Refining a minibinder against a Burkholderiales DUF3016 protein

A surface that mixes greasy side chains, charges and exposed backbone poses a chemical problem: a binder must cover the nonpolar parts while replacing the hydrogen bonds that polar groups would otherwise make with water. The site considered here, on a DUF3016 domain-containing protein from Burkholderiales, is such a surface. All structures and binding changes below are computed, not measured in the lab.

Target sequence: MKKILLAVCLASLFSSSVYAGEAKLKWGNLDKFSDVQEGRDSREQFRERLTKEFGEVFNSLAKKLPDGYTLNVDVSDLDLAGDLRPGMSSWQIRIMTAVYWPRMNFSYELRNEKQEVVATGKEELRDMDYLNRVRMPSGNTQFDFEERMIQDWFKRQFASGTFPNKDAHKVAAQP

Starting binder, 72 residues: DEEERLFREILRLLLRQFKGKPRRGFRVEYTDKNGRVVVVQVDFNPDPDPDDLPEVVQLVIEEMREERRRNQ

Predicted structure:
């Protein structure tokens, strides 16, 4: 039993030998955030969905980091896109106009495969032009304006070299 | 008529929800005749009350008028 369990753990480690970087999010007190209001949802269900989906966004983008890298993110504030309109009886709406851009504040620490810190920073993201893009998010997922804002941030970190990109050598191998 | 078109679009999205397809909500993009973009995101769980729909449409229209005044 114990030896079988150890073999399963080792097999899992070998199966993970082709994995990319990862991200781990820590959330501050959501009650104090600028706008993470659930509307008509259960507060617990909304917050569980929000933290899960934002974690998935960061993890998906962190896959471009070299194997064994970990991005630790401490989220201190989030202001969801739009303005929640309380006072509607059975309907809860967010009105999204040019003045209600999404905003996210966080600090981060990037560790390499030896767990050494290779980058840190504090970010106050905002997408003031979120409605003026060529492509509007489809609305198939609830937080796609926020997801796009985070994608743009990751793109800037890879472009600046602050985050190493495990695929950077592919450009140098072109004929 | 922009107000009537938005009203019908919201109704169409609501009817899809009532046909038993689960949705967290829906999003309607609206660009007025002056090129200003308003997105109405409606979140609901449980079933929304259709009797309140005229108030939702009116709120969007009032917000559009307010934006027009701000932007001259």
């Amino acid at each position: 039993m114990k030896k079988i369990l150890l073999a399963v753990c080792l097999a899992s480690l070998f199966s993970s030998s082709v994995y990319a970087g990862e991200a781990k999010l820590k959330w501050g007190n959501l009650d104090k955030f600028s706008d993470v209001q659930e509307g008509r949802d259960s507060r617990e269900q909304f917050r569980e969905r929000l933290t899960k989906e934002f974690g998935e966004v960061f993890n998906s983008l962190a896959k471009k980091l070299p194997d064994g890298y970990t991005l630790n993110v401490d989220v201190s504030d989030l202001d969801l896109a739009g303005d929640l309109r309380p006072g509607m009886s059975s309907w809860q709406i967010r009105i999204m106009t040019a003045v209600y851009w999404p905003r996210m504040n966080f600090s981060y620490e990037l560790r390499n495969e030896k767990q050494e810190v290779v980058a840190t920073g504090k970010e106050e993201l905002r997408d003031m032009d979120y409605l003026n893009r060529v492509r509007m998010p489809s609305g198939n997922t609830q937080f796609d304006f926020e997801e796009r804002m985070i994608q743009d941030w990751f793109k800037r970190q890879f472009a600046s070299g602050t985050f190493p990109n495990k695929d950077a050598h592919k450009v140098a191998a072109q004929p | 008529d922009e107000e009537e078109r938005l009203f019908r679009e919201i109704l169409r999205l609501l009817l899809r929800q009532f046909k038993g397809k689960p949705r967290r909500g829906f999003r309607v993009e609206y660009t007025d005749k002056n090129g200003r973009v308003v997105v109405v995101q409606v979140d609901f769980n449980p079933d929304p009350d259709p009797d309140d729909l005229p108030e939702v449409v009116q709120l969007v229209i009032e917000e559009m008028r307010e934006e027009r005044r701000r932007n001259q």

In the starting model, the binder's second strand pairs with the target's backbone at Gln92, Arg94 and Met96. Its second helix lies against the target's Trp91, Ile93 and Arg85, while its first strand and the preceding loop reach a neighboring patch. Each mutant is compared with the parent sequence, meaning the best design so far. Replacements always refer to binder residues.

Asp52Asn removes a charge from the second helix, where the aspartate hydrogen-bonds to the target's Ser89 and Ser90 and rests on Trp91. The model's verdict on this mutant is that the change is inconsequential. Asparagine only grazes the target's Met88, Ser89 and Ser90, so the original hydrogen bonds seem dispensable, perhaps because water serves these serines equally well. The parent sequence stays.

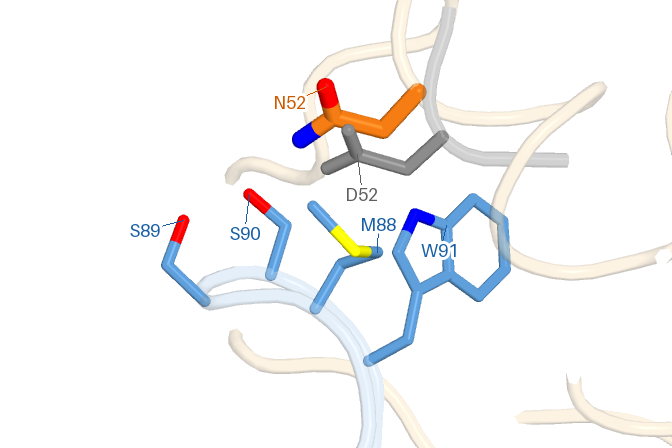
Asp52Asn near the target's Met88, Ser89, Ser90 and Trp91, with the old binder laid onto the new pose; in close-ups the old side chain is gray, the new one orange and target residues blue. These views use one predicted model apiece and draw its polar contacts as dashes; the text goes by what most predictions agree on, which may be fewer bonds.

Val38Trp enlarges a second-strand residue that touches the target's Thr97. Its predicted effect on binding is a probable wash. Tryptophan touches the same threonine and finds no further partner, which suggests that there is room for bulk here but no pocket to reward it. Valine is retained.

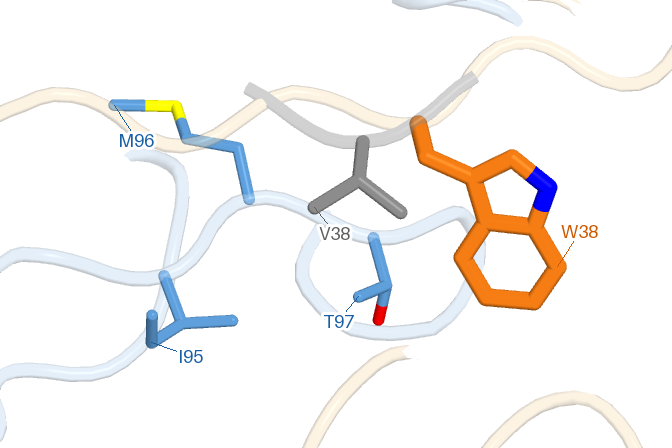
Val38Trp beside the target's Ile95, Met96 and Thr97.

Val38Gln + Gln41Lys + Val56Trp alters three contacts. Val38 meets the target's Thr97, Gln41 pairs with the backbone of Arg94 and leans on Met96, and Val56, in the second helix, sits against Met88, Trp91 and Ile93. If these replacements are made, binding is predicted to be poorer. The model cannot place the mutant reliably, and it is dropped. Lysine near the target's Arg94 or tryptophan in a snug space could be responsible, but neither is tested alone.

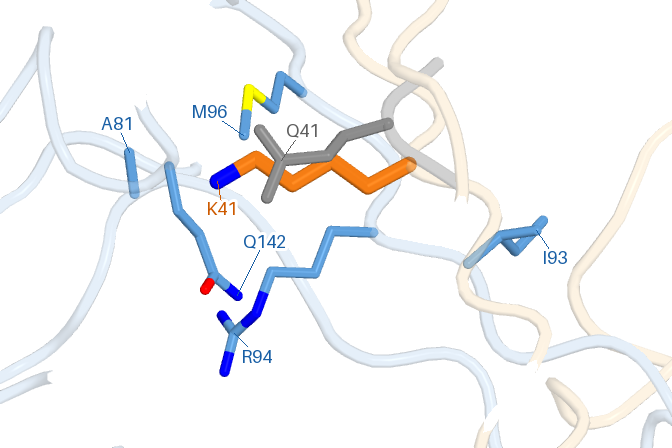
Gln41Lys, laid onto the earlier design's pose, with the target's Ala81, Ile93, Arg94, Met96 and Gln142.

Leu59Gln puts an amide in the second helix, where leucine lies against the target's Arg85, Met88 and Ile93. Once it is in the sequence, affinity is expected to be higher. Glutamine keeps the Ile93 contact and hydrogen-bonds to the backbone of Arg85, while the binder's Gln41 gains a bond to the backbone of the target's Gln142. The likely lesson is that a position bordering both a nonpolar side chain and free backbone suits a residue that can serve both. This mutant becomes the parent sequence.

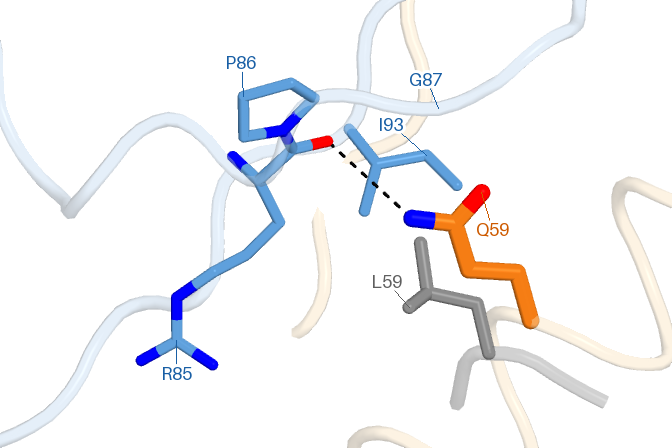
Leu59Gln with the target's Arg85, Pro86, Gly87 and Ile93, the old binder laid onto the new pose.

Arg24Ile changes the loop before the first strand. In the parent sequence, this arginine forms a salt bridge with the target's Glu53 and touches Thr141, although it also lies near the positive Arg49. The predicted effect on binding is strongly detrimental. No dependable pose emerges, and arginine stays. A short, branched hydrocarbon probably cannot match its reach across this polar patch.

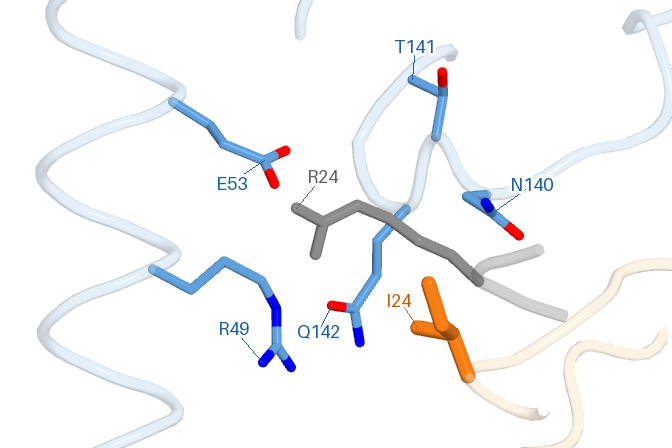
Arg24Ile with the target's Arg49, Glu53, Asn140, Thr141 and Gln142.

Arg23Gln replaces the neighboring arginine, which hydrogen-bonds to the target's Asn140. The computed verdict is that it makes little difference. Glutamine merely brushes the target's Gly139 and Asn140, suggesting that this hydrogen bond contributes little. Adjacent arginines need not matter equally. The parent sequence is unchanged.

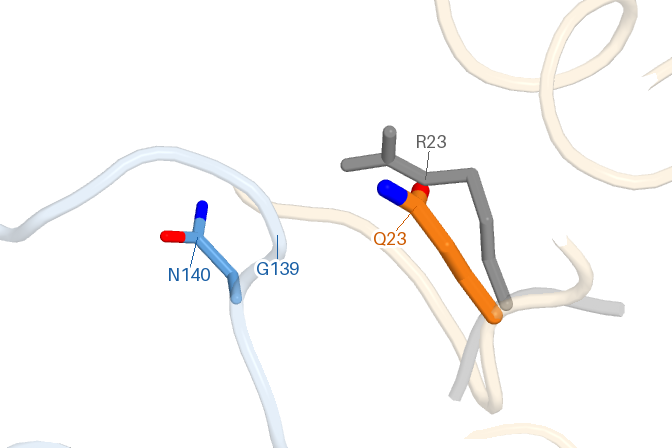
Arg23Gln beside the target's Gly139 and Asn140.

Glu29Leu + Gln41Val + Gln59Met makes three polar residues nonpolar. Glu29, in the first strand, has only glancing contact with the target's Met136. Gln41 bonds to the backbone of Arg94 and Gln142 and touches Met96, while Gln59 bonds to the backbone of Arg85 and touches Ile93. The prediction is a probable impairment, and a large one. The mutant has no trustworthy pose and is discarded. Losing two amides that can satisfy target backbone is a plausible cause, though the blame cannot be divided among the replacements.

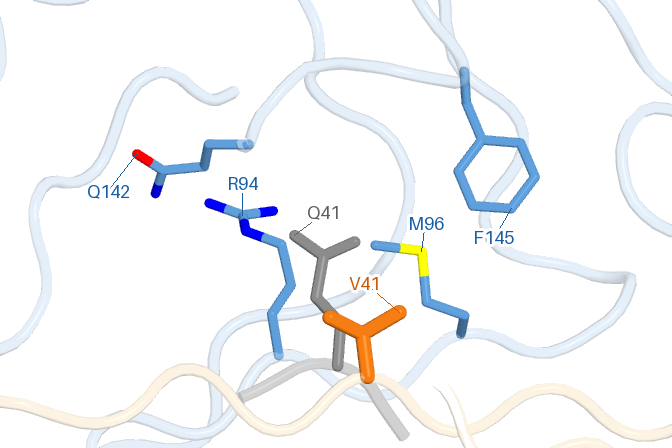
Gln41Val with the target's Arg94, Met96, Gln142 and Phe145.

Val39Ala trims a second-strand residue that meets the target's Met96 through both a backbone hydrogen bond and packing. If it is made, modelled binding is likely to be comparable. Alanine preserves both interactions, so the strand pairing probably matters more here than side-chain size. The replacement is not carried forward.

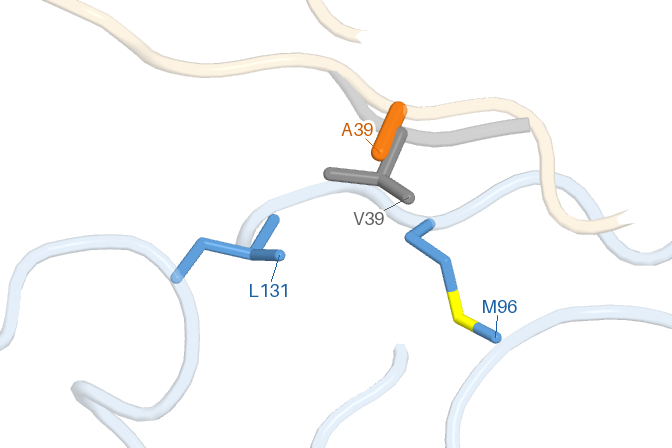
Val39Ala beside the target's Met96 and Leu131.

Glu63Arg reverses a second-helix charge that forms a salt bridge with the target's Arg85. With it in place, predicted affinity is lower. The new arginine touches the target's Arg85 and Ile95, but brings like charges together, and the binder's Gln59 loses its bond to the Arg85 backbone. The binder's Glu66 picks up a salt bridge to Arg85, apparently without making up for the repulsion. Glutamate stays.

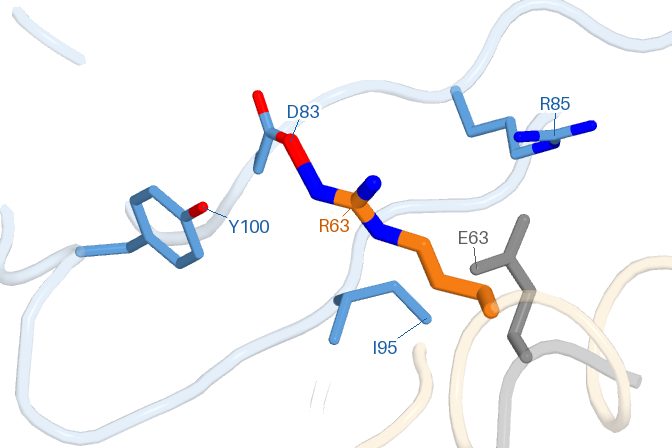
Glu63Arg with the target's Asp83, Arg85, Ile95 and Tyr100.

Glu67Lys reverses the charge one turn further along, where glutamate also pairs with the target's Arg85 and lies against Ile95 and Thr97. The computed effect on binding is unfavorable. Lysine keeps only the Thr97 contact, and the mutant is set aside. Together with the previous result, this suggests that the helix face opposite the target's Arg85 should be acidic.

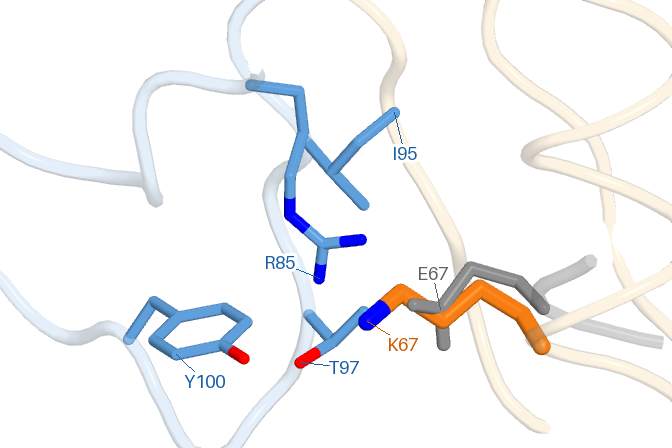
Glu67Lys with the target's Arg85, Ile95, Thr97 and Tyr100.

Asp49Val falls in the loop leading into the second helix, where the aspartate's backbone hydrogen-bonds to the target's Ser90 and Trp91. The model judges this mutant severely detrimental. It finds no convincing pose, so aspartate is kept. Backbone contacts alone do not explain the side-chain preference, but aspartate often stabilizes turns, and branched valine may disfavor the shape this loop needs.

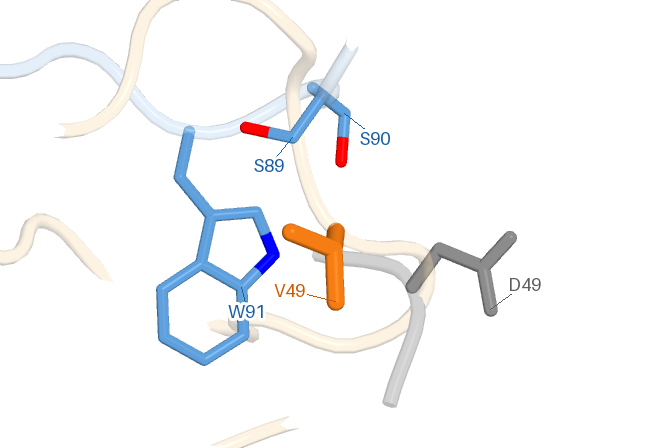
Asp49Val, laid onto the earlier design's pose, near the target's Ser89, Ser90 and Trp91.

Leu14Met alters a first-helix residue that touches the target's Trp91. For binding, the prediction is a probable wash. Methionine makes no consistent contact with the target, which implies that the leucine's contact is peripheral. The parent sequence again stays.

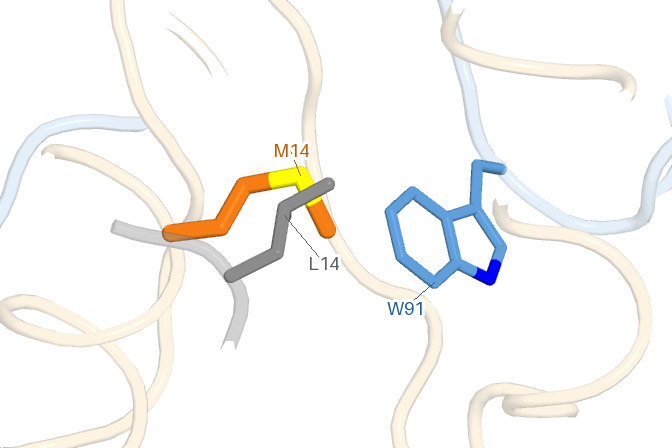
Leu14Met near the target's Trp91.

Gly25Ala adds a methyl group just before the first strand, at a loop position with no stable target contact. If it is made, binding is predicted to be much better. Alanine forms a backbone-to-backbone hydrogen bond with the target's Asn140 and rests on Thr141, and the binder's Arg24 now also pairs with the Asn140 backbone. Alanine allows fewer conformations than glycine, so it probably holds the loop in a shape suited to pairing while adding a little packing. This mutant is the new parent sequence.

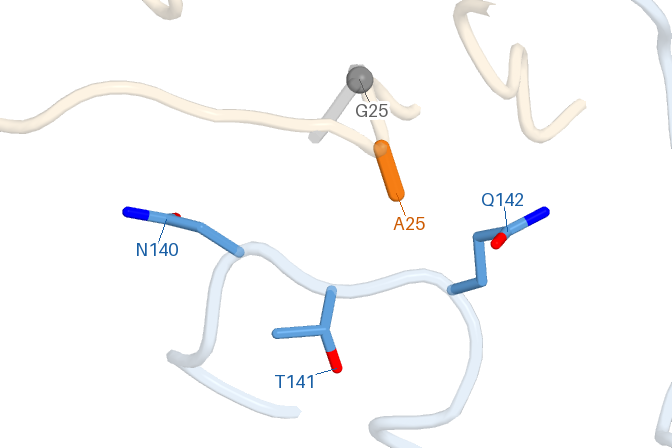
Gly25Ala with the target's Asn140, Thr141 and Gln142.

Arg24Gly removes the side chain next door, where arginine now lies against the target's Arg49 and bonds through its backbone to Asn140. Once it is in the sequence, affinity is expected to be far lower. Glycine holds no lasting contact, and the binder's Arg23 loses its packing on the target's Asn140. Since isoleucine also fares badly, flexibility is unlikely to be the whole explanation. The position seems to need both a long polar side chain and a backbone suited to pairing, and arginine stays.

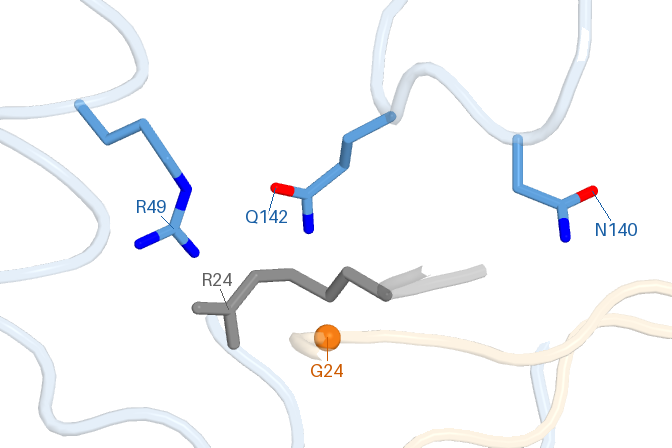
Arg24Gly with the target's Arg49, Asn140 and Gln142.

Val37Pro + Val40Ile + Asp52Asn combines two second-strand replacements with the earlier helix change. Val37 touches the target's Leu131, Val40 touches Ile93, and Asp52 now touches only Trp91. The predicted effect on binding is favorable. Each new residue keeps the same partner, while the binder's Arg23 and Arg24 gain hydrogen bonds to the backbone of the target's Ser138 and Gly139, respectively. Isoleucine may fill space better and proline may stiffen the strand, but neither is isolated, and Asp52Asn was neutral in an earlier background. All three enter the parent sequence.

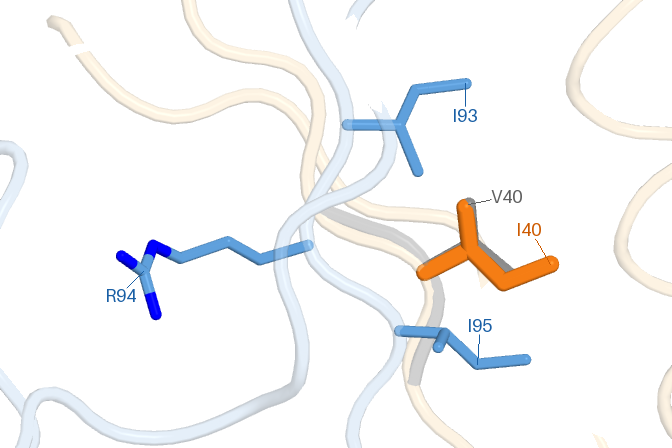
Val40Ile with the target's Ile93, Arg94 and Ile95.

Gln41Met exchanges an amide for a nonpolar chain of similar length. The glutamine pairs with the backbone of the target's Arg94, leans on Met96 and hydrogen-bonds to the backbone of Gln142. The computed verdict is strongly detrimental. Methionine keeps the strand pairing and touches Met96 and Gln142, but the hydrogen bond to Gln142 disappears, as do the binder loop's new bonds to Ser138 and Gly139. The amide probably ties the target's strand and loop together at the interface, a reading consistent with both triple mutants that replaced it. Glutamine is retained.

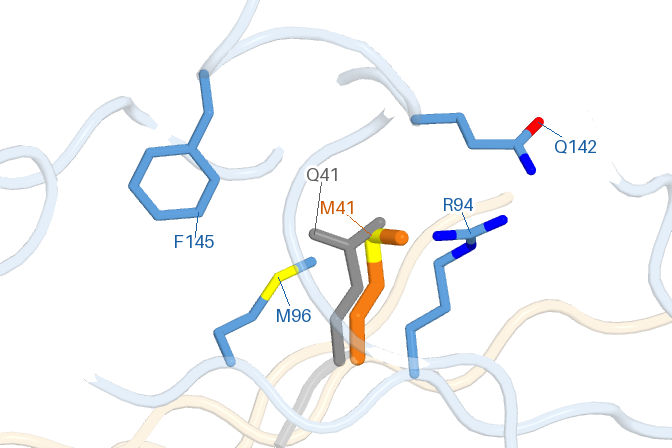
Gln41Met with the target's Arg94, Met96, Gln142 and Phe145.

Phe44Gln replaces an aromatic ring at the end of the second strand, where it lies against the target's Trp91. The model points to a probable impairment of binding, and a severe one. Glutamine still touches Trp91, but the binder's Asn45 loses its hydrogen bonds to the target's Ser90 and Gln92, and Ile40 loses contact with Ile93. The ring probably both covers the tryptophan and steadies the strand, so phenylalanine stays.

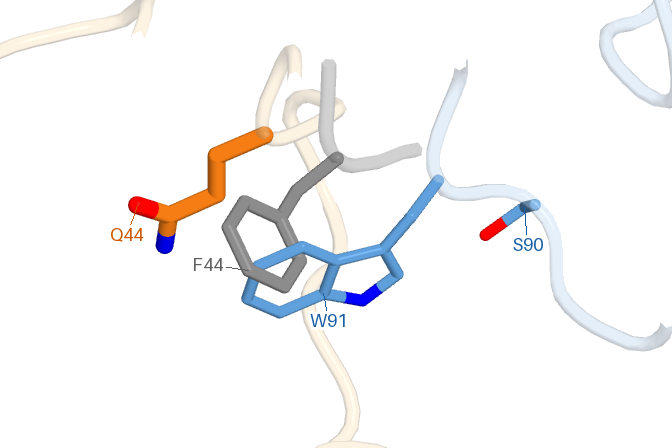
Phe44Gln beside the target's Ser90 and Trp91.

The best design overall carries Gly25Ala + Val37Pro + Val40Ile + Asp52Asn + Leu59Gln. It has a confidently modelled interface and is predicted to bind far better than the starting binder.

Final sequence: DEEERLFREILRLLLRQFKGKPRRAFRVEYTDKNGRPVVIQVDFNPDPDPDNLPEVVQQVIEEMREERRRNQ

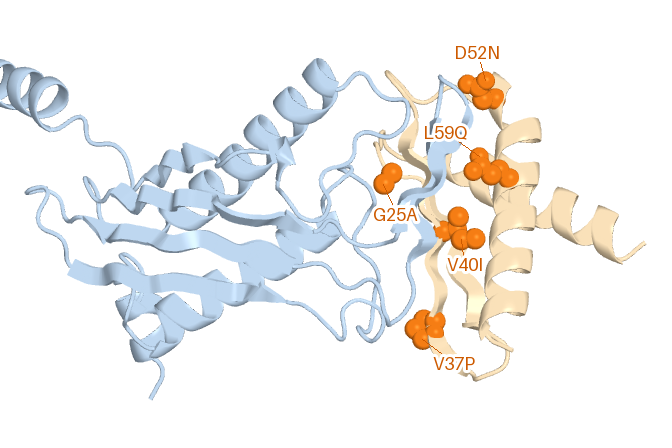
The final complex, with the target pale blue, the binder pale orange and side chains that differ from the start shown as orange spheres.

The predictions favor a binder that satisfies this target's exposed backbone in two places. Binder residues 39, 41, 43 and 45 pair with the target's Met96, Arg94, Gln92 and Ser90, while a loop carrying Arg24 and Ala25 pairs around Gly139. Glutamine is favored at binder positions 41 and 59, where it can touch nonpolar side chains and hydrogen-bond to nearby backbone. Aromatic Phe44 covers the target's Trp91, with Val42 and Val56 alongside, and Ile40 meets the target's Ile93. The binder's Arg27 pairs with the target's Asp144, although it is never varied. Glutamates are favored at binder positions 63 and 67, on the helix facing the target's Arg85, and aspartate over valine at binder position 49.

The models argue against positive charge at binder positions 63 and 67, glycine at 24 or 25, nonpolar substitutes for Arg24 or Gln41, and a polar substitute for Phe44. Binder positions 14, 23, 38, 39 and 52 tolerate the single replacements tried, so they appear to offer the most freedom.